# Side-chain chemistry of a minibinder against an MXAN-0049 immunity domain protein

This site on the bacterial Immunity MXAN-0049 protein domain-containing protein mixes exposed aromatic and aliphatic side chains with many carboxylates. A binder must cover the nonpolar patches while compensating for the water it strips from nearby charges.

Target sequence: MKYYIMRQYTLIEGSPAIDGVPDNVDSLEWIQGKAMTNPSDEGPLILDLALESGDYRGDIIDGFLTLYSDELKDALEKFGIDNVKFYPVRLRDQDTNETEGGYWLANILGLLDCVDLNKSKVKPWTTGIGYDFLSMVIDESKTNGLKIFRLKDDPTKVIISEEVKAHLESSDCLYGVELTLTEDYSDW

Starting 68-residue minibinder: MEKEKEILEEMADFLYNDLKDDKITKKEFRKIAQALASVADNKRLRRYIIKYFATDLLYYEEQQEKEN

Structure prediction before any mutation:
């Protein structure tokens, strides 16, 4: 089965970015594929747009946190994805203090040890803790049948199956999104 | 960019050892990652910073579980 990396495509004029995270949000914890508590006790989580952000609004804004649009959320749920937890957010323009909706904090549940290191091409870090990919091969037998998940070997990567990709492509929900076949992926 | 990646890798490792030795907290580790990302000159570099710090934090948490 083919797998794809799904992330924000940032080479678009006016591409948005989130400026850091609020002090009470555990930034690096939200990409570890584990259950988290609601990040806001009273209404949507407010996230600041970075000052260099422009007016473009696509279906993914990612970084320390992963945000999906209403459209992408709805498409994933219609496909039957049940391992992504969504929390409402509002984006705040730091100059005007105006907020906008249309996005959700997405917690993709499932941090899978499913990279086939024998078939992948990797360059280990000098520390031995992690590695860079020159090509990434997913072992389908280790995915537990999940069709969207994060990688234990690189928690910044969100992986989708080819059937999810086909569904999303038919659902008009991939503006400002890049999908890369894992076997074609290289770090840098 | 290979040289820049090596420098970031070494910085993340240094901070990982401080985390492991209780010289900094997990919250401080995360805040340093955010500060480095905020001064990065491009999105590719920001993504690389997030990868290194997230991977090191995950490894740290796994080691803490093994010690219990």
């Amino acid at each position: 089965m083919k797998y794809y990396i799904m992330r924000q495509y940032t080479l678009i004029e006016g591409s948005p970015a989130i400026d850091g995270v609020p002090d009470n949000v555990d930034s690096l914890e939200w990409i570890q594929g584990k259950a988290m508590t609601n990040p806001s006790d009273e209404g949507p989580l407010i996230l600041d747009l970075a000052l260099e952000s422009g007016d473009y609004r696509g279906d993914i804004i990612d970084g320390f946190l992963t945000l999906y649009s209403d459209e992408l959320k709805d498409a994933l749920e219609k496909f039957g994805i049940d391992n992504v937890k969504f929390y409402p957010v509002r984006l705040r323009d730091q100059d005007t203090n105006e907020t906008e909706g249309g996005y959700w904090l997405a917690n993709i549940l499932g941090l899978l040890d499913c990279v086939d290191l024998n078939k992948s091409k990797v360059k280990p870090w000098t520390t031995g803790i992690g590695y860079d990919f020159l090509s990434m091969v997913i072992d389908e037998s280790k995915t537990n049948g999940l069709k969207i998940f994060r990688l234990k070997d690189d928690p910044t990567k969100v992986i989708i199956s080819e059937e999810v990709k086909a569904h999303l492509e038919s659902s008009d929900c991939l503006y400002g999104v890049e999908l890369t076949l894992t076997e074609d992926y290289s770090d840098w | 960019m290979e040289k820049e990646k090596e420098i970031l890798e070494e910085m993340a490792d240094f901070l990982y050892n401080d985390l492991k030795d209780d010289k900094i907290t997990k919250k401080e580790f995360r805040k340093i990652a955010q500060a480095l990302a905020s001064v990065a000159d491009n999105k590719r570099l920001r993504r690389y910073i997030i990868k290194y710090f997230a991977t090191d934090l995950l490894y740290y948490e796994e080691q803490q579980e093994k010690e219990n």

All structures and outcomes here are computed, and none has been confirmed by experiment. Each variant is built on the working design, the best one so far, and compared with it. Target residues are labelled as such; all others belong to the binder.

## 1. K27E/I50Y

K27 in helix 2 has no stable target contact, while I50 in helix 3 rests against target G63, F64 and T156. With K27E/I50Y, predicted association deteriorates, and the edits are dropped. Y50 shifts toward target S27 and L28, keeping target F64, and K51 loses a salt bridge to target D132. Tyrosine may fit the isoleucine's niche poorly, though the charge reversal could also contribute.

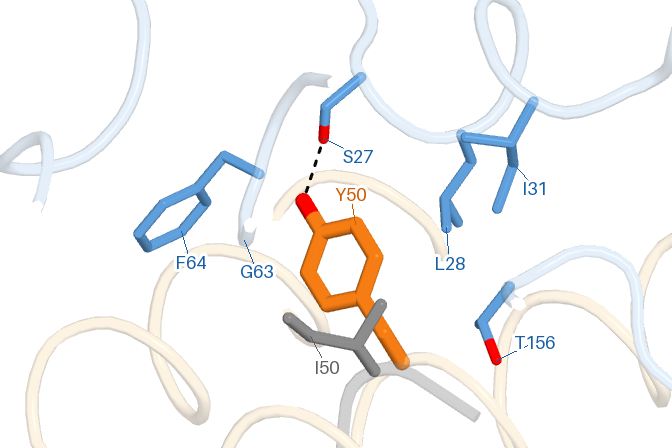
I50Y (old side chain gray, new orange) is shown with target S27, L28, G63, F64 and T156 (blue). These views use one predicted model apiece and draw its polar contacts as dashes; the text goes by what most predictions agree on, which may be fewer bonds.

## 2. A33M/T55V

A33 in helix 2 touches target F64, and T55 in helix 3 touches target W125. A33M/T55V seems to leave predicted affinity intact and is not adopted. Both contacts persist and M33 also reaches target L28, but the added nonpolar surface apparently brings no net benefit.

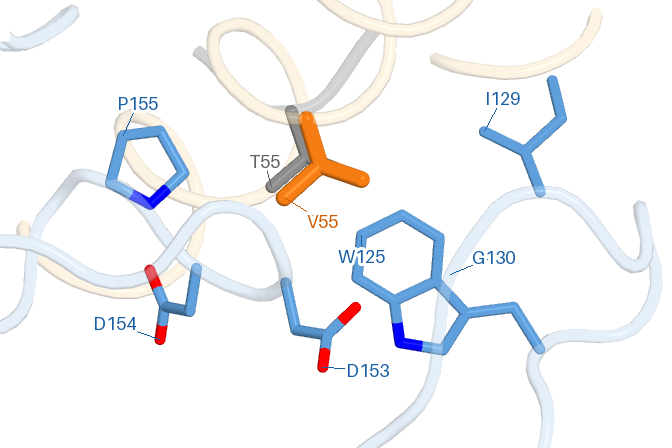
T55V is shown with target W125, I129 and P155.

## 3. Y48L/L58Y

In helix 3, Y48 lies against target W188, and L58 against target Q32 and L111. Modelled binding of Y48L/L58Y is on par with that of the working design, which stays unchanged. L48 makes no lasting contact, whereas Y58 meets target L111 and K152. Losses and gains may offset each other.

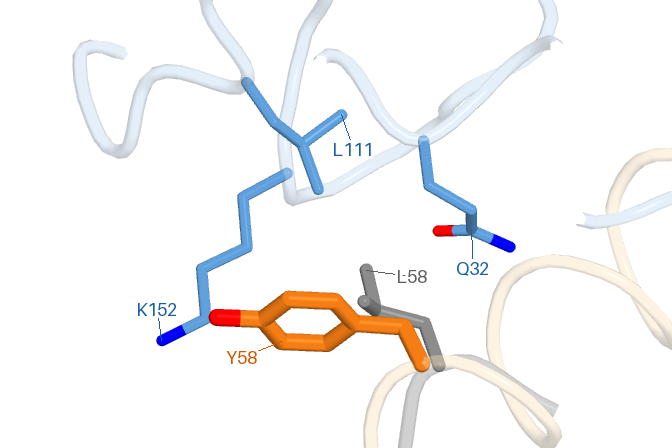
L58Y is shown with target Q32, L111 and K152.

## 4. K43R/Y52L

K43 and Y52, both in helix 3, contact target T10 and W125 respectively. On trying K43R/Y52L, computed binding rises, and both edits are carried forward. R43 keeps target T10, adds target A17 and hydrogen-bonds to the backbone of target P16, while L52 still touches target W125. Arginine's broad guanidinium group plausibly suits this loop backbone, but neither edit is tested alone.

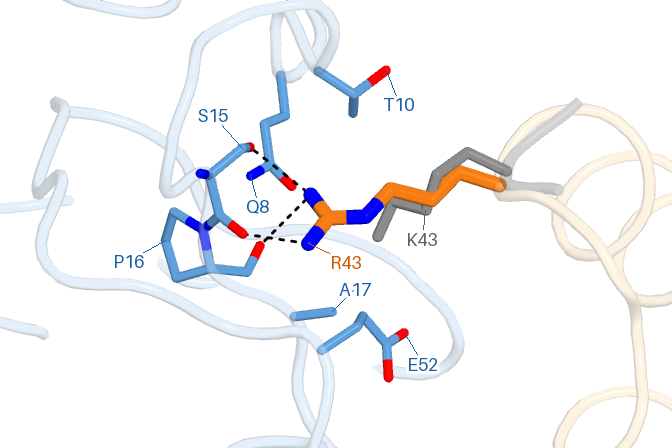
K43R is shown with target T10, P16 and A17.

## 5. L52W/F53Y

L52 sits against target W125, and its neighbour F53 only grazes target L28. With L52W/F53Y, modelled association weakens, and the pair is discarded. W52 retains its partner, and Y53 hydrogen-bonds to target S27 and meets target F64. However, E9 loses its packing against target W125, and R30 against target D26 and L28, suggesting that the added bulk displaces other contacts.

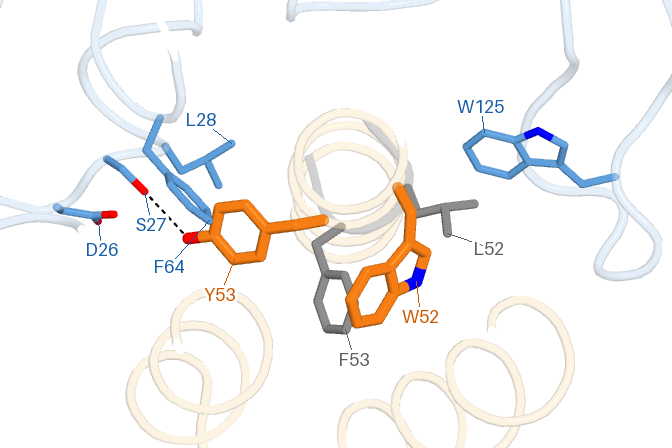
L52W/F53Y is shown with target S27, L28, F64 and W125.

## 6. K5Y/I32K

K5 in helix 1 hydrogen-bonds to the backbone of target D187 and touches target W188; I32 in helix 2 has no persistent target partner. K5Y/I32K is predicted to enhance affinity, and both edits join the working design. Y5 preserves those interactions and adds packing against target D187, while K32 stays out of contact. The ring may cover the target's C-terminus better, although K32 could also help by making helix 2 more polar.

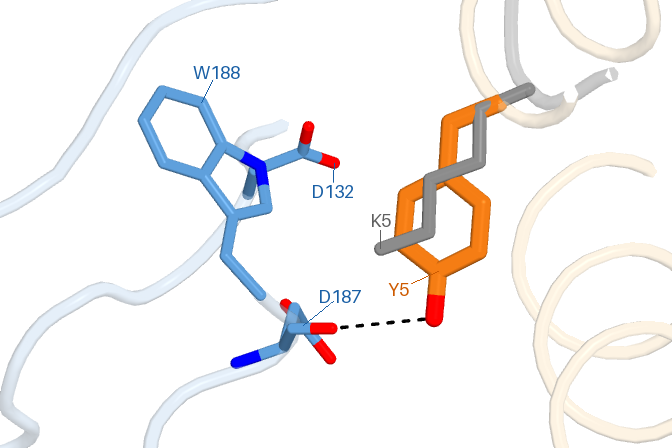
K5Y is shown with target D132, D187 and W188.

## 7. R43Y/E61M

R43 now touches target T10 and hydrogen-bonds to target Q8 and the backbones of target P16 and D62. Farther along helix 3, E61 hydrogen-bonds to target Q32, near the like charge of target E29. Predicted binding of R43Y/E61M is far weaker than that of the working design, which is retained. The binder cannot be placed reliably, so its new contacts are unknown. Removing polar anchors from both ends of the helix is a possible cause.

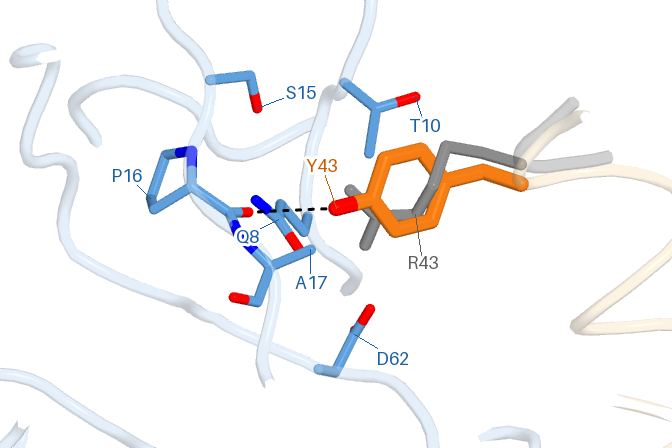
R43Y is shown with target Q8, T10, P16 and D62.

## 8. K51N/Y59W

Midway along helix 3, K51 forms salt bridges with target D154 and D187, hydrogen-bonds to the backbone of target Y131 and lies against target W125. Y59 touches target I129. On trying K51N/Y59W, computed binding drops sharply, and neither edit is kept. N51 hydrogen-bonds to target D154, and W59 stays on target I129. The short, neutral amide cannot replace lysine's salt bridges, which is the likelier source of the loss.

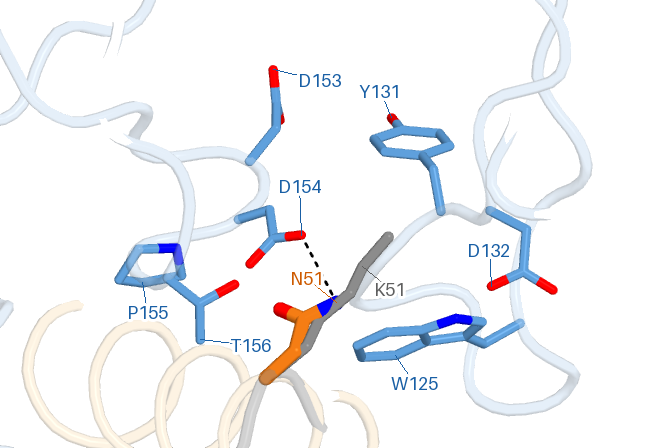
K51N is shown with target W125, Y131 and D154.

## 9. Q34W/R47N

Q34 in helix 2 contacts target V21 and F64 and hydrogen-bonds to target S27. R47 in helix 3 pairs with target D62 and E178 and bonds to the backbone of target Q8, despite the nearby target R7. With Q34W/R47N, predicted association deteriorates greatly, and the variant is set aside. W34 reaches target W30 but gives up the hydrogen bond, and N47 merely brushes target G63 and T156. Extra aromatic contact probably cannot repay the lost polar network.

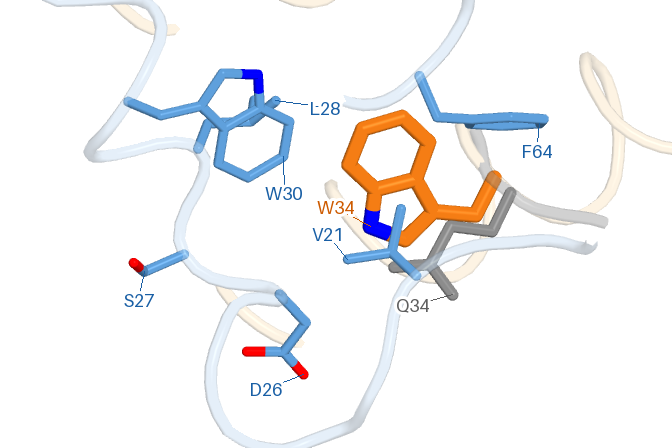
Q34W is shown with target V21, S27, W30 and F64.

## 10. Q34M/K51Y

Here the edits replace Q34, bonded to target S27, and K51, paired with target D154 and D187. Q34M/K51Y seems to diminish predicted affinity severely and is not adopted. The binder docks differently, with M34 against target V21, V25 and F64, and Y51 against target W125, T127 and I129. As with asparagine, removing the positive charge at position 51 may release an anchor.

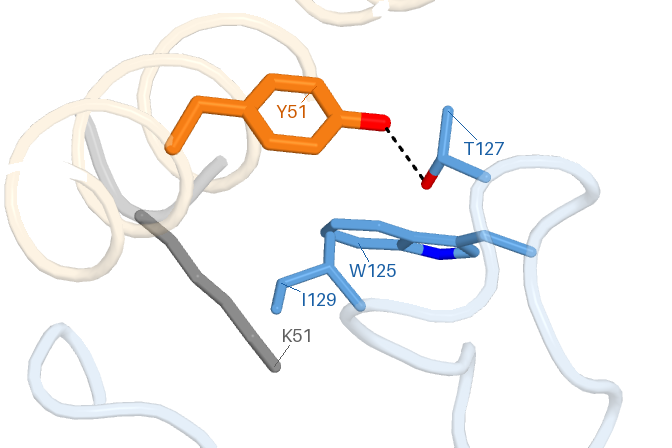
K51Y is shown with target W125, T127 and I129, the old binder overlaid on the new pose.

## 11. R43H/I50Y

R43 hydrogen-bonds to target Q8, P16 and D62, and I50 nestles among target G63, F64 and T156. Modelled binding of R43H/I50Y is weaker than that of the working design, which stands. H43 keeps only its contact with target T10, and Y50 again loses target T156. Histidine is probably too short for arginine's bonds, and tyrosine may be poorly shaped for its niche.

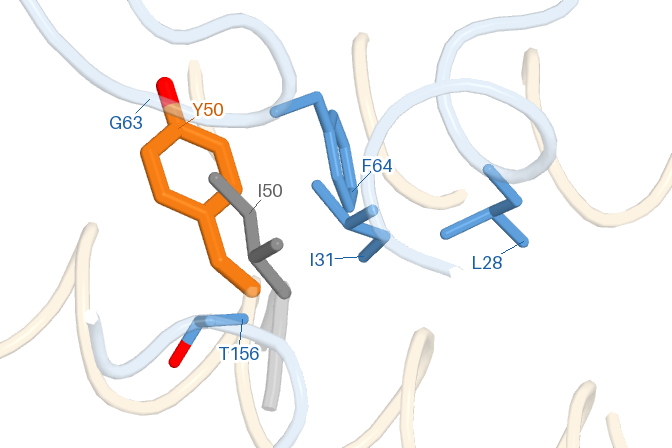
I50Y is shown with target G63, F64 and T156.

## 12. M1I/I50S

M1, at the N-terminus, leans on target W188, while I50 covers target G63, F64 and T156. On trying M1I/I50S, computed binding drops, and the edits are discarded. I1 has no stable partner, and S50 only skims the surface. Both changes remove nonpolar contact, so either could be responsible.

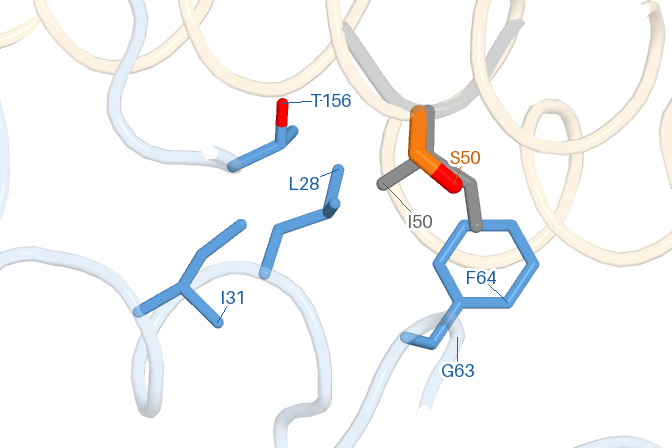
I50S is shown with target L28, G63, F64 and T156.

## 13. Y5F/E61N

Y5 lies on target D187 and W188, hydrogen-bonding to the former's backbone, and E61 bonds to target Q32. With Y5F/E61N, predicted association deteriorates steeply, and the working design is kept. No trustworthy arrangement of the complex emerges, so contacts cannot explain the result. Phenylalanine lacks the hydroxyl and asparagine has less reach than glutamate, so both hydrogen bonds may be at risk.

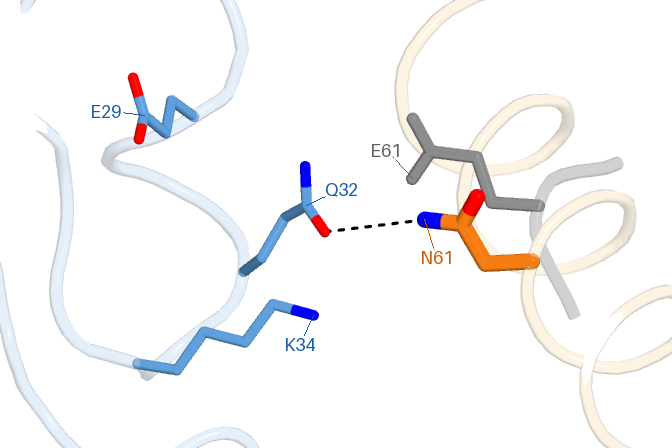
E61N is shown with target E29, Q32 and K34.

## 14. M1I/A37Q

M1 touches target W188, and A37 in helix 2 faces target F64. M1I/A37Q is expected to diminish affinity and is not carried forward. I1 again disengages. Q37 still meets target F64, but Q34 loses target V21 and E61 loses its bond to target Q32. Crowding by glutamine, the missing methionine contact, or both may account for this.

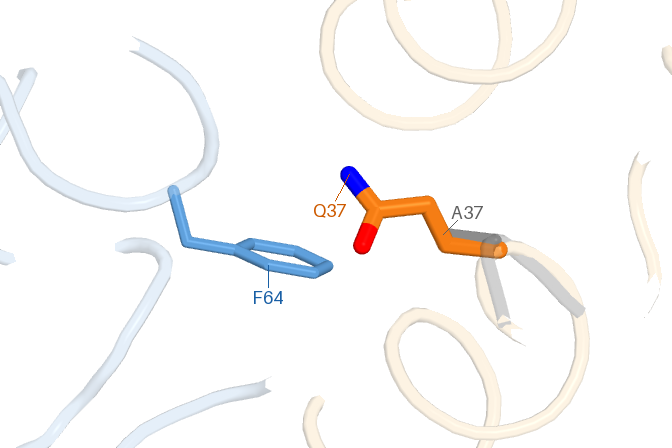
A37Q is shown with target F64.

## 15. T55S/Y59Q

In helix 3, T55 rests on target W125 and Y59 on target I129. Predicted binding of T55S/Y59Q is weaker than that of the working design, so neither edit stays. Both new residues keep their partners, but Y16 leaves target I129 and M1 leaves target W188. Smaller, more polar side chains probably cover this hydrophobic loop less well.

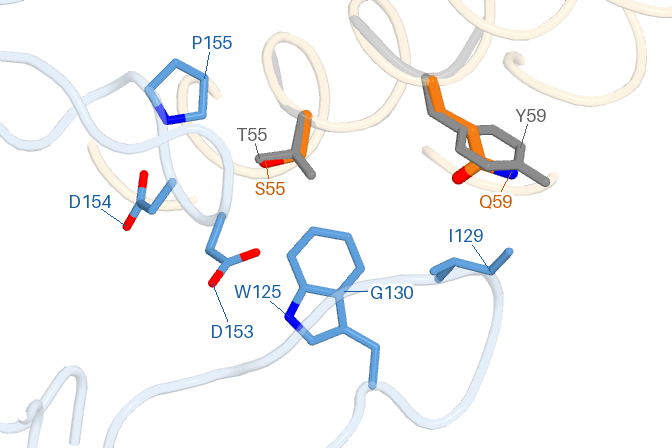
T55S/Y59Q is shown with target W125 and I129.

## 16. Y59W/E62D

Y59 contacts target I129, and E62, late in helix 3, forms a salt bridge with target K152. On trying Y59W/E62D, computed binding holds steady, and the working design is unchanged. W59 maintains the contact, while the shorter D62 scarcely reaches target K152. That salt bridge thus appears dispensable, and the apparent tolerance of W59 points to K51N as the main liability in variant 8.

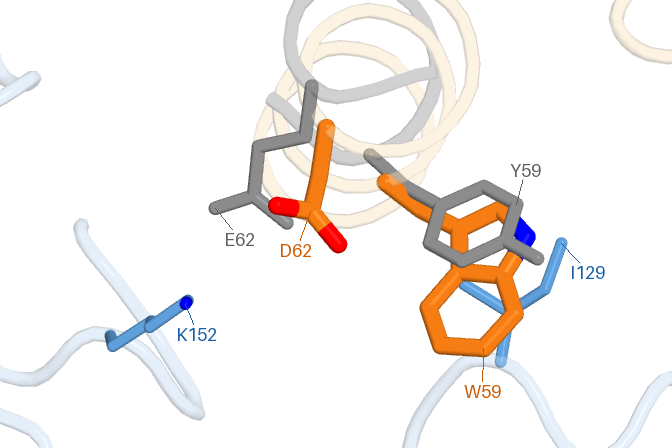
Y59W/E62D is shown with target I129 and K152.

## The resulting design and what the target favors

The best design overall is variant 6, carrying K5Y/I32K/K43R/Y52L. It is predicted to bind better than the starting design, and its interface is modelled with confidence.

Final sequence: MEKEYEILEEMADFLYNDLKDDKITKKEFRKKAQALASVADNRRLRRYIIKLFATDLLYYEEQQEKEN

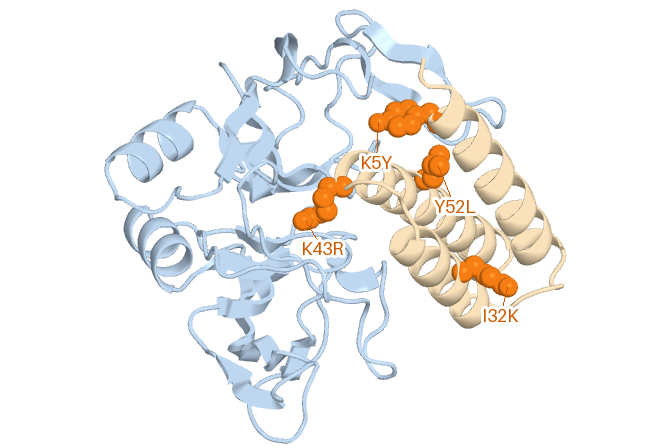
The final complex is shown with the target pale blue, the binder pale orange and the K5Y/I32K/K43R/Y52L side chains as orange spheres.

Because the edits come in pairs, preferences at single positions are inferences. The predictions favor long cationic side chains along helix 3: R43 for backbone hydrogen bonds, R47 for target D62 and E178, and K51 for target D154 and D187. They also favor keeping E61 beside target Q32, since both variants that replace it lose a reliable pose.

Around target F64, the preferred set is a branched aliphatic I50, a small A37 and a hydrogen-bonding Q34. Target W125 and I129 suit nonpolar cover from leucine at 52, threonine or valine at 55, and an aromatic ring at 59. M1 and Y5 cover the target's C-terminus.

The predictions argue against neutralizing the cationic positions, placing tyrosine or serine at 50, enlarging 52 and 53 together, and trading established hydrogen bonds for hydrophobic bulk.